# Shaping a nanobody against a stress-response barrel protein

The target is a bacterial stress-response A/B barrel domain-containing protein.

Target sequence: MIRDRHRHHHRRRLHRPVTENNIMIRHIVLFRVIEGTPTERVQEAIDRLEALVDVIPGLHSLKAGIDIGIEGNFNFGLVAELEDRAALEVFSQDPSHMEVAMFILEFRKTTDIAILDLEM

Starting nanobody, numbered sequentially along the chain: QLQLVESGGGLVQAGGSLRLSCTASGSAYLMGWFRQGPGKEREFVAVISRIDESTYYVDSVKGRFTISRDNAKNTLYLQMNSLKSEDTAVYYCAADGPGRPLLLDYWGKGTRVTVSS

Predicted structure:
Amino acid sequence: MIRDRHRHHHRRRLHRPVTENNIMIRHIVLFRVIEGTPTERVQEAIDRLEALVDVIPGLHSLKAGIDIGIEGNFNFGLVAELEDRAALEVFSQDPSHMEVAMFILEFRKTTDIAILDLEM
Amino acid sequence: QLQLVESGGGLVQAGGSLRLSCTASGSAYLMGWFRQGPGKEREFVAVISRIDESTYYVDSVKGRFTISRDNAKNTLYLQMNSLKSEDTAVYYCAADGPGRPLLLDYWGKGTRVTVSS
């Protein structure tokens, strides 16, 4: 059961056993939509994205929403929190997530997407 | 860097068929075909997942186009049947990068398909 805990060396700090490599990942994605996309399509994508928490192991939360409409901003986005880097990979390959991603591909602009993955 | 090279475009009469190919320099989790018609934004055509080979198509091509892949050759295909003039476009192969699902960071230069009536 030991994975990466022989720490020794060094990536950490200096006062107690740090048990794990389980640094949570905050996954942030921003989208632009094709002009004329109905709001109900975007809301359906949001609802389906948020429902993934119930079916994807290691996905602790996902909140998505529509931008308040400031010109120049992205049009909708999400913030997800994943147990660790391995959970991010599981999420990226999960069939339920892929179905929602394919739905979003029908109305998002293909070259205007931004992703940021943060350690927490 | 992942490189994608399309081929197989050309001139075809309405009702005809073409098969596009895209050779990739490595593997990706999601690969797909996109197209850009004259004066239009680039649009999704079809994608295939490496994991279970699930496929997804834009409604306008369902029943006419088939996406497939040959993992041994790192090659993606698009079989286009019953072509219509509205299928005229530059067709691009795209793929996601490692650890960046669905971003489609990598794009080929495109192959032109012209459907004449």

All structures and binding changes here are computed rather than measured, reflecting how a structure predictor rates each variant's interface.

## The CDR3 loop and the rim near target Q93

Problem: Binder L104 rests against target L105. What does L104F do?

Solution: It is predicted to boost binding greatly and enters the parent sequence, the running best. F104 only grazes target L105, but binder W107 gains contact with target T111, so the ring may help indirectly by settling the loop.

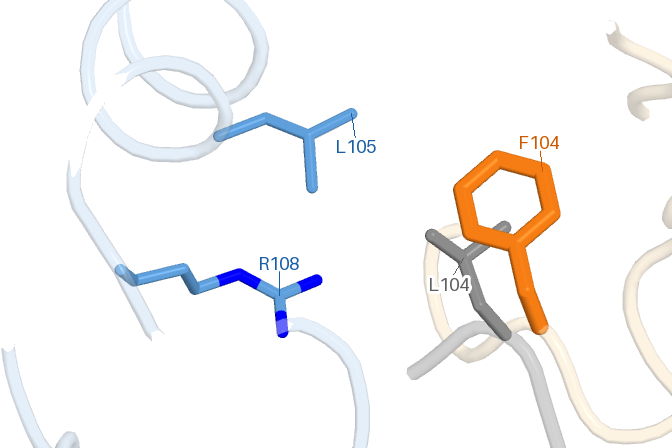
L104F beside target L105 and R108, with the old side chain gray, the new one orange and target residues blue. Each close-up shows one of several predicted models, with close polar atoms joined by dashes; the discussion ignores those that don't recur across predictions.

Problem: Binder Y29 leans on target Q93, which binder I51 just brushes. How does Y29H+I51S fare?

Solution: It scores about level with the parent sequence and is dropped. H29 hardly reaches Q93 and S51 has no lasting contact, suggesting the original packing contributes little.

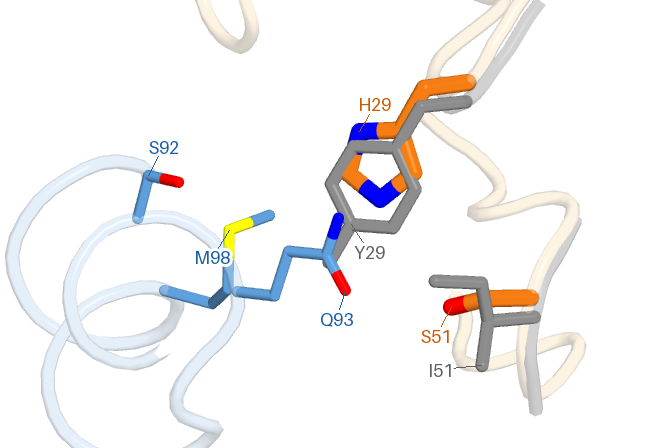
Y29H+I51S near target S92, Q93 and M98.

Problem: What about Y29F+I51N, at the same two positions beside target Q93?

Solution: This variant scores above the parent sequence and replaces it. F29 lies against target Q93 and M98, while N51 hydrogen-bonds to Q93. A nonpolar ring suits methionine and an amide suits glutamine, so either replacement could be responsible.

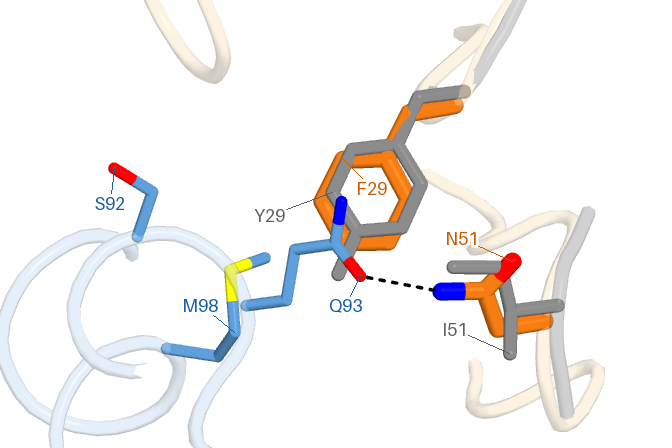
Y29F+I51N near target S92, Q93 and M98.

## The helical face around target M102

Problem: Binder V47 touches target M102, and binder P101 touches target S92. What follows from V47Y+P101Q?

Solution: Predicted binding diminishes sharply. Y47 still meets M102 and Q101 skims target S92 and Q93, but binder F29 loses both its contacts and binder F44 leaves target E106. Added bulk may hold the surfaces apart.

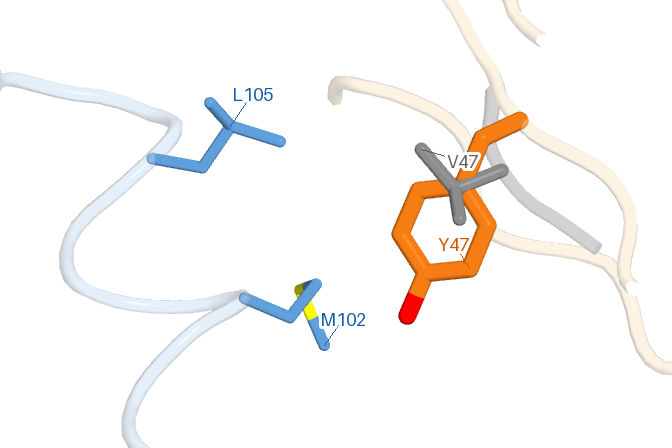
V47Y with target M102 and L105.

Problem: Binder Y56 covers target M98 and M102, while binder L103 meets target I113 and I115. How does Y56R+L103Y compare?

Solution: It scores below the parent sequence. Y103 keeps both isoleucines. R56 forms salt bridges with target E99 and E106 but leaves M98 and sits near binder R48, and binder N51 loses its hydrogen bond. Repulsion and lost contacts may outweigh the new charge pairs.

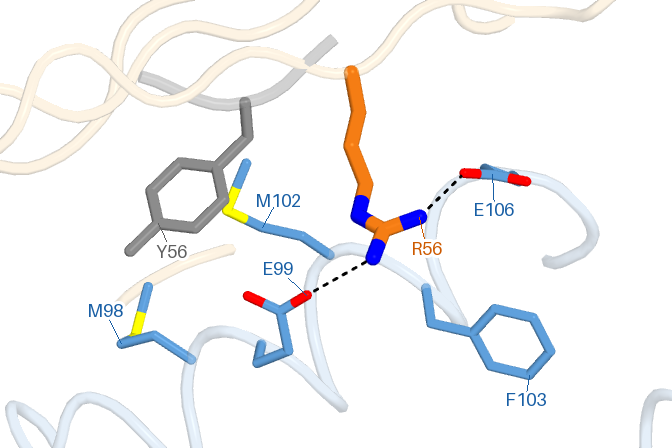
Y56R among target M98, E99, M102, F103 and E106.

Problem: Binder L102 touches target M98 and A101, and its backbone hydrogen-bonds to target R108. Binder F104 now rests on target L105. What does L102V+F104L do?

Solution: It is predicted to diminish binding greatly. Both positions keep their packing, but the backbone bond disappears, as does binder W107's contact with target T111. Undoing the earlier L104F plausibly explains part of the loss.

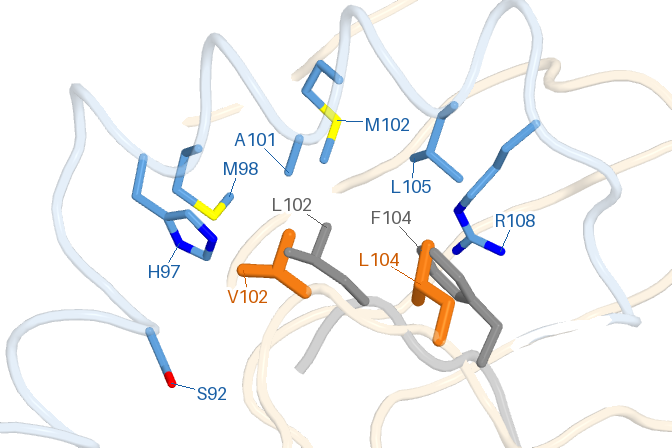
L102V+F104L with target residues including M98, A101, L105 and R108.

Problem: Binder Y56 and L102 share contact with target M98. What happens with Y56R+L102Q?

Solution: The variant scores below the parent sequence. The nanobody shifts, R56 pairs with target E106 while again close to binder R48, and Q102 keeps the backbone bond. Neither touches M98, which may prefer less polar neighbors.

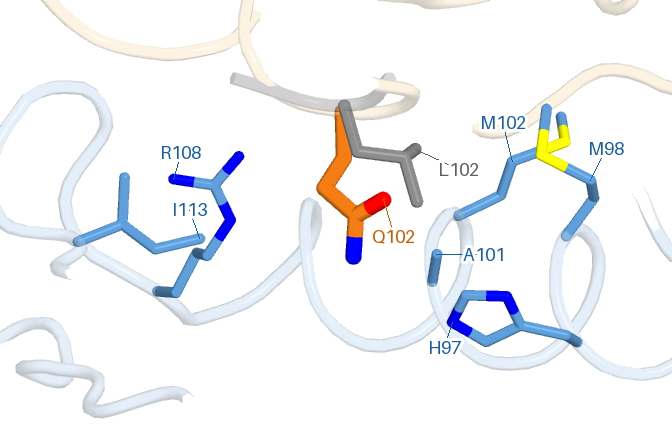
L102Q with target residues including M98, A101, R108 and I113.

Problem: Binder N51 hydrogen-bonds to target Q93. What is the effect of N51K?

Solution: Predicted binding is essentially unchanged, and N51 stays. K51 only brushes Q93, suggesting that this hydrogen bond is dispensable.

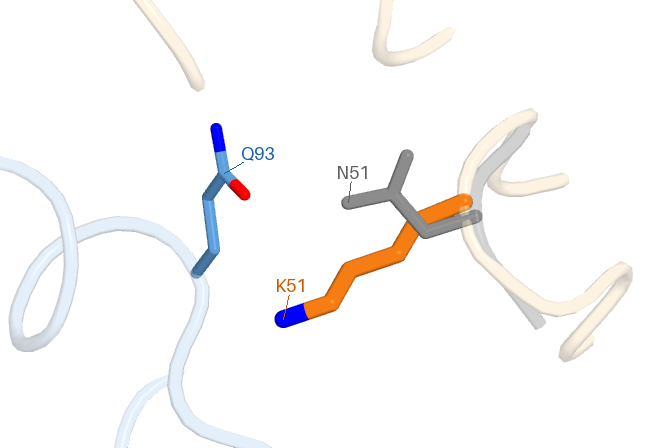
N51K beside target Q93.

Problem: Binder V47 sits against target M102. How does V47W fare?

Solution: It scores far below the parent sequence. W47 reaches target M98 as well as M102, but binder F29 and L30 both lose M98. The large ring probably crowds out its neighbors.

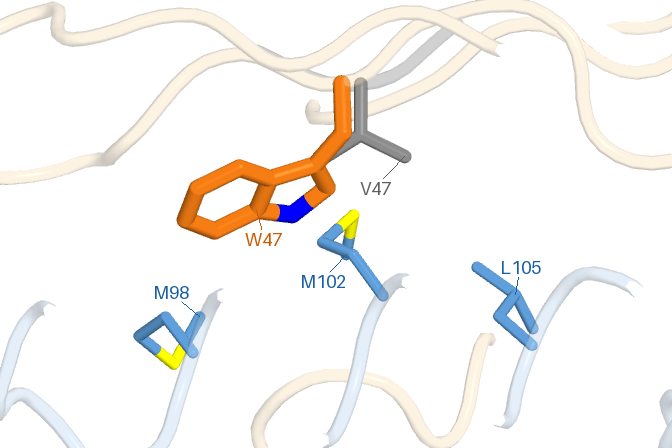
V47W with target M98, M102 and L105.

## The strand at target I113 and I115, and the adjoining helices

Problem: Binder P101 contacts target S92, and binder L103 contacts target I113 and I115. What does P101S+L103F bring?

Solution: The variant roughly ties with the parent sequence and is not kept. F103 adds target V29 to the isoleucines, while S101 scarcely meets S92. The two effects might cancel, or both might be small.

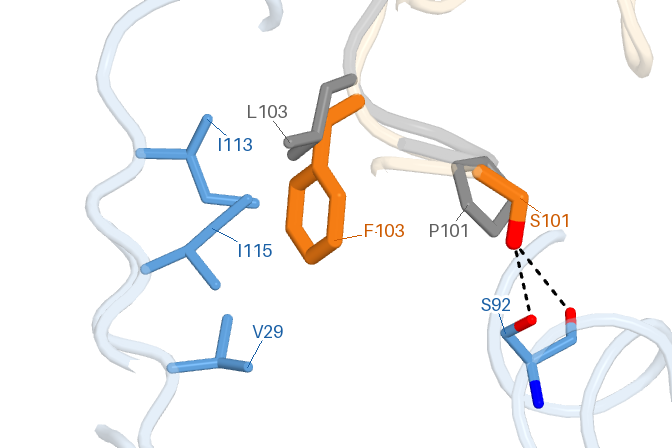
P101S+L103F with target V29, S92, I113 and I115.

Problem: From those same contacts, what about P101S+L103W?

Solution: Modelled binding diminishes steeply. S101 hydrogen-bonds to the backbone of target S92, but W103 loses target I113. Since the previous variant also carries serine, tryptophan is the likely cause, perhaps too large to lie across both isoleucines.

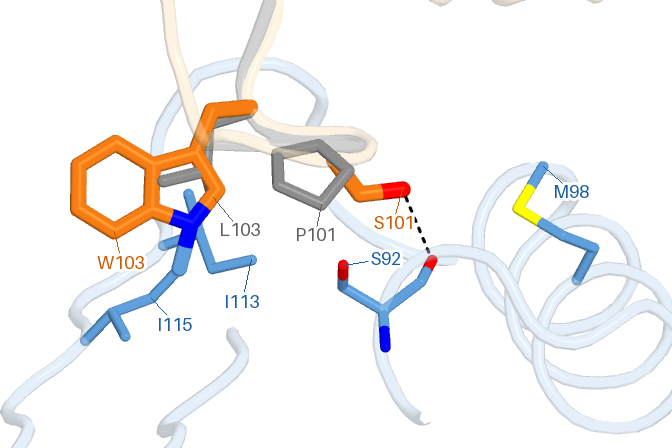
P101S+L103W with target S92, M98, I113 and I115.

Problem: Binder P98 has no stable target contact, while binder L103 spans the target's two isoleucines. How does P98L+L103V compare?

Solution: It scores about the same, so the parent sequence stands. L98 finds no partner either, and V103 keeps both isoleucines, so a smaller hydrophobic side chain appears sufficient.

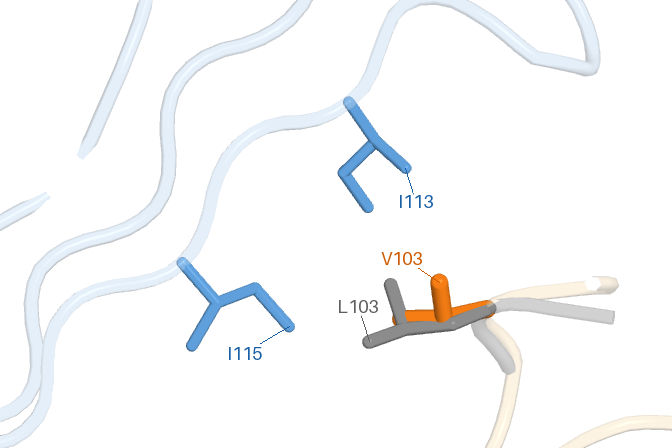
L103V against target I113 and I115.

Problem: What does V47Y do alone, replacing the binder valine that touches target M102?

Solution: It is predicted to diminish binding severely. Y47 retains M102, but the nanobody moves, and binder F29 and L30 come away from target M98. As with tryptophan, there seems to be too little room for a ring.

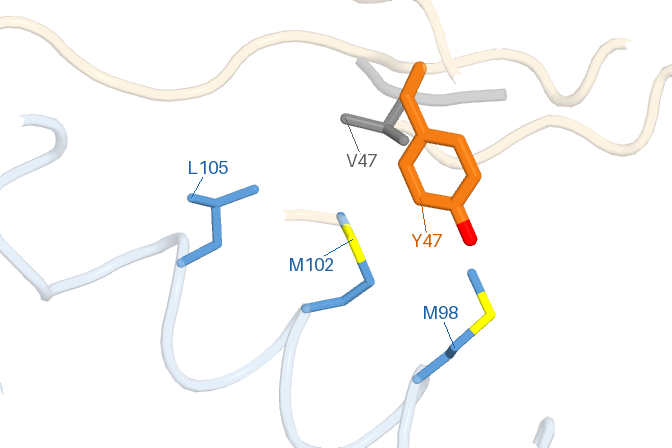
V47Y with target M98, M102 and L105.

Problem: Binder S49 lacks a consistent target contact, and binder L103 meets target I113 and I115. What comes of S49N+L103V?

Solution: The pair is predicted to boost binding and joins the parent sequence. N49 still has no regular partner and V103 touches the same isoleucines. The contacts do not explain the gain, and neither replacement is tested alone.

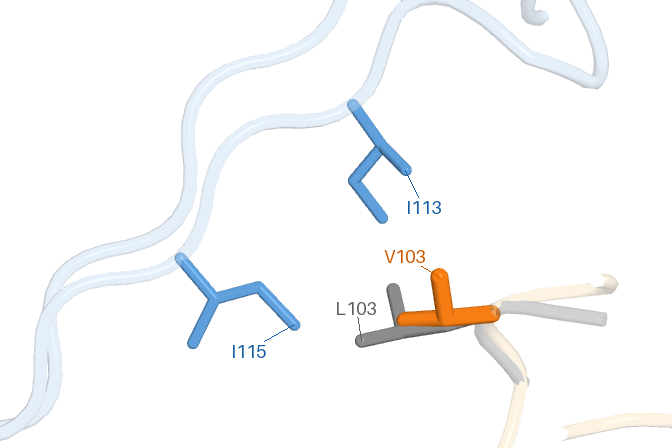
L103V beside target I113 and I115.

## Around target M98

Problem: Binder Y56 lies across target M98 and M102. What does Y56I do?

Solution: It scores far below the parent sequence. I56 holds only M102, probably because the shorter, branched side chain cannot span both methionines.

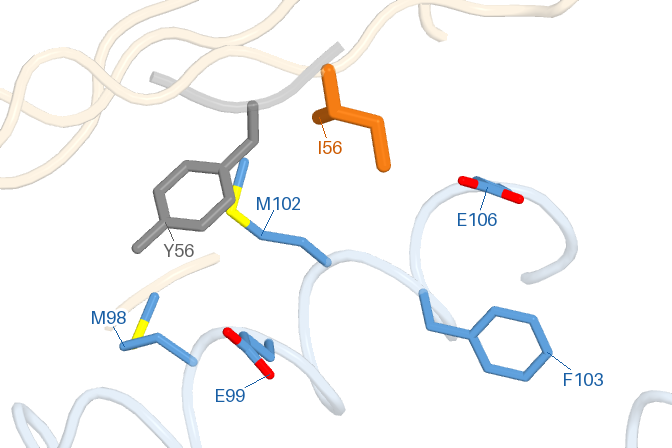
Y56I among target M98, E99, M102, F103 and E106.

Problem: How does Y56L fare against the same two target methionines?

Solution: Predicted binding again diminishes greatly. L56 also misses target M98, and binder F29 loses target Q93. Hydrophobicity alone seems a poor substitute for tyrosine's broad ring.

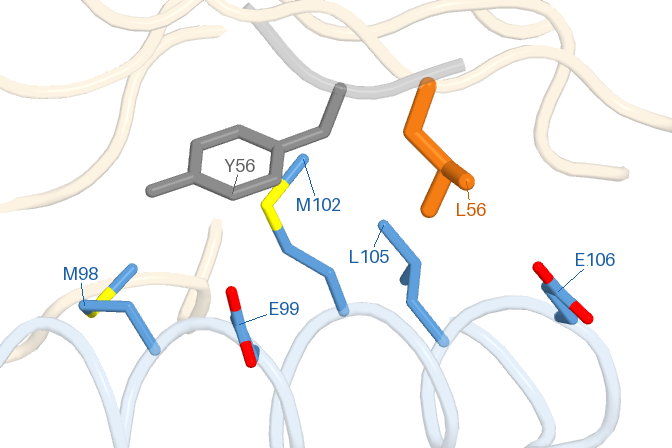
Y56L among target M98, E99, M102, L105 and E106.

Problem: With binder Y56 on those methionines and binder P101 on target S92, what does Y56N+P101S change?

Solution: The variant scores below the parent sequence. N56 gives up target M98 but hydrogen-bonds to target E106 and the M102 backbone. S101 bonds to the S92 backbone and touches M98. These contacts may partly offset the missing ring.

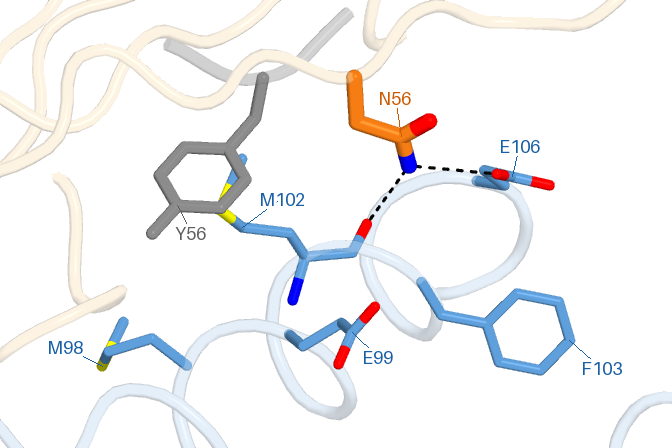
Y56N among target M98, E99, M102, F103 and E106.

Problem: Binder L102 meets target M98 and A101 and makes a backbone hydrogen bond to target R108. What happens with L102G?

Solution: Computed binding holds about steady, and L102 stays. G102 loses the packing but keeps the hydrogen bond, suggesting that the backbone matters more here than the side chain.

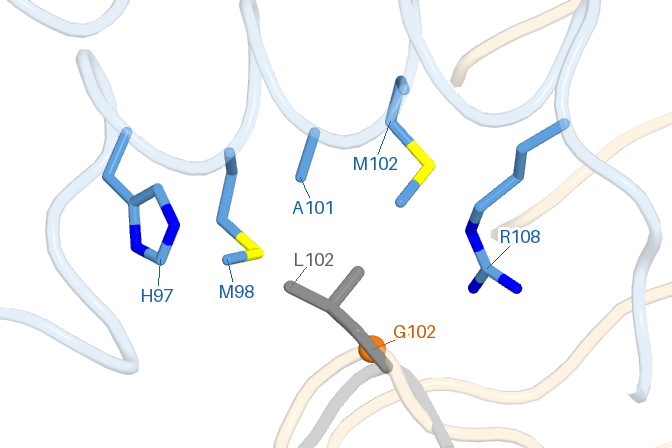
L102G with target H97, M98, A101, M102 and R108.

## The whole interface

The best design carries Y29F+S49N+I51N+L103V+F104 in place of the original L104, and its predicted binding is far above that of the starting nanobody.

Final sequence: QLQLVESGGGLVQAGGSLRLSCTASGSAFLMGWFRQGPGKEREFVAVINRNDESTYYVDSVKGRFTISRDNAKNTLYLQMNSLKSEDTAVYYCAADGPGRPLVFDYWGKGTRVTVSS

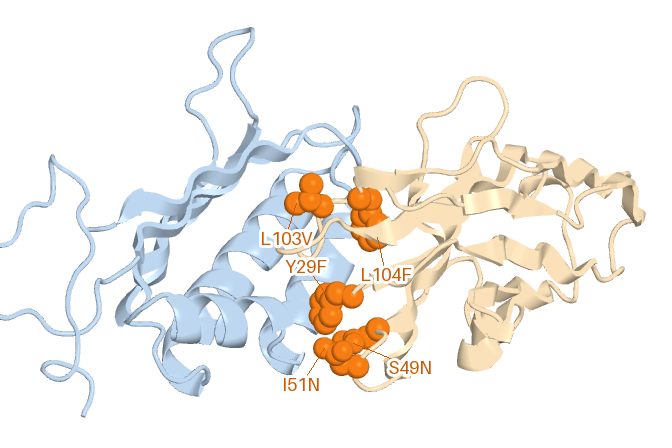
The final complex, with the target pale blue, the binder pale orange and side chains that differ from the start as orange spheres.

The predictions favor a largely hydrophobic binder surface over target M98, M102 and L105, extending to target I113 and I115. On the binder, phenylalanine at 104 gives the clearest gain. Tyrosine at 56 spans both methionines, and a compact valine at 47 appears to let binder F29 and L30 reach the target. Position 103 suits valine or leucine and seems to tolerate phenylalanine, while 102 appears to contribute mainly its backbone bond to target R108. Binder F29 with N51, and N49 with V103, are favored as pairs, although 51 also accepts lysine.

The predictions disfavor large aromatics at binder position 47, tryptophan at 103, and swapping the ring at 56 for an aliphatic side chain. Variants with arginine or asparagine at 56 also score lower despite new polar contacts, so preserving the packing across the target's methionines looks like the better priority.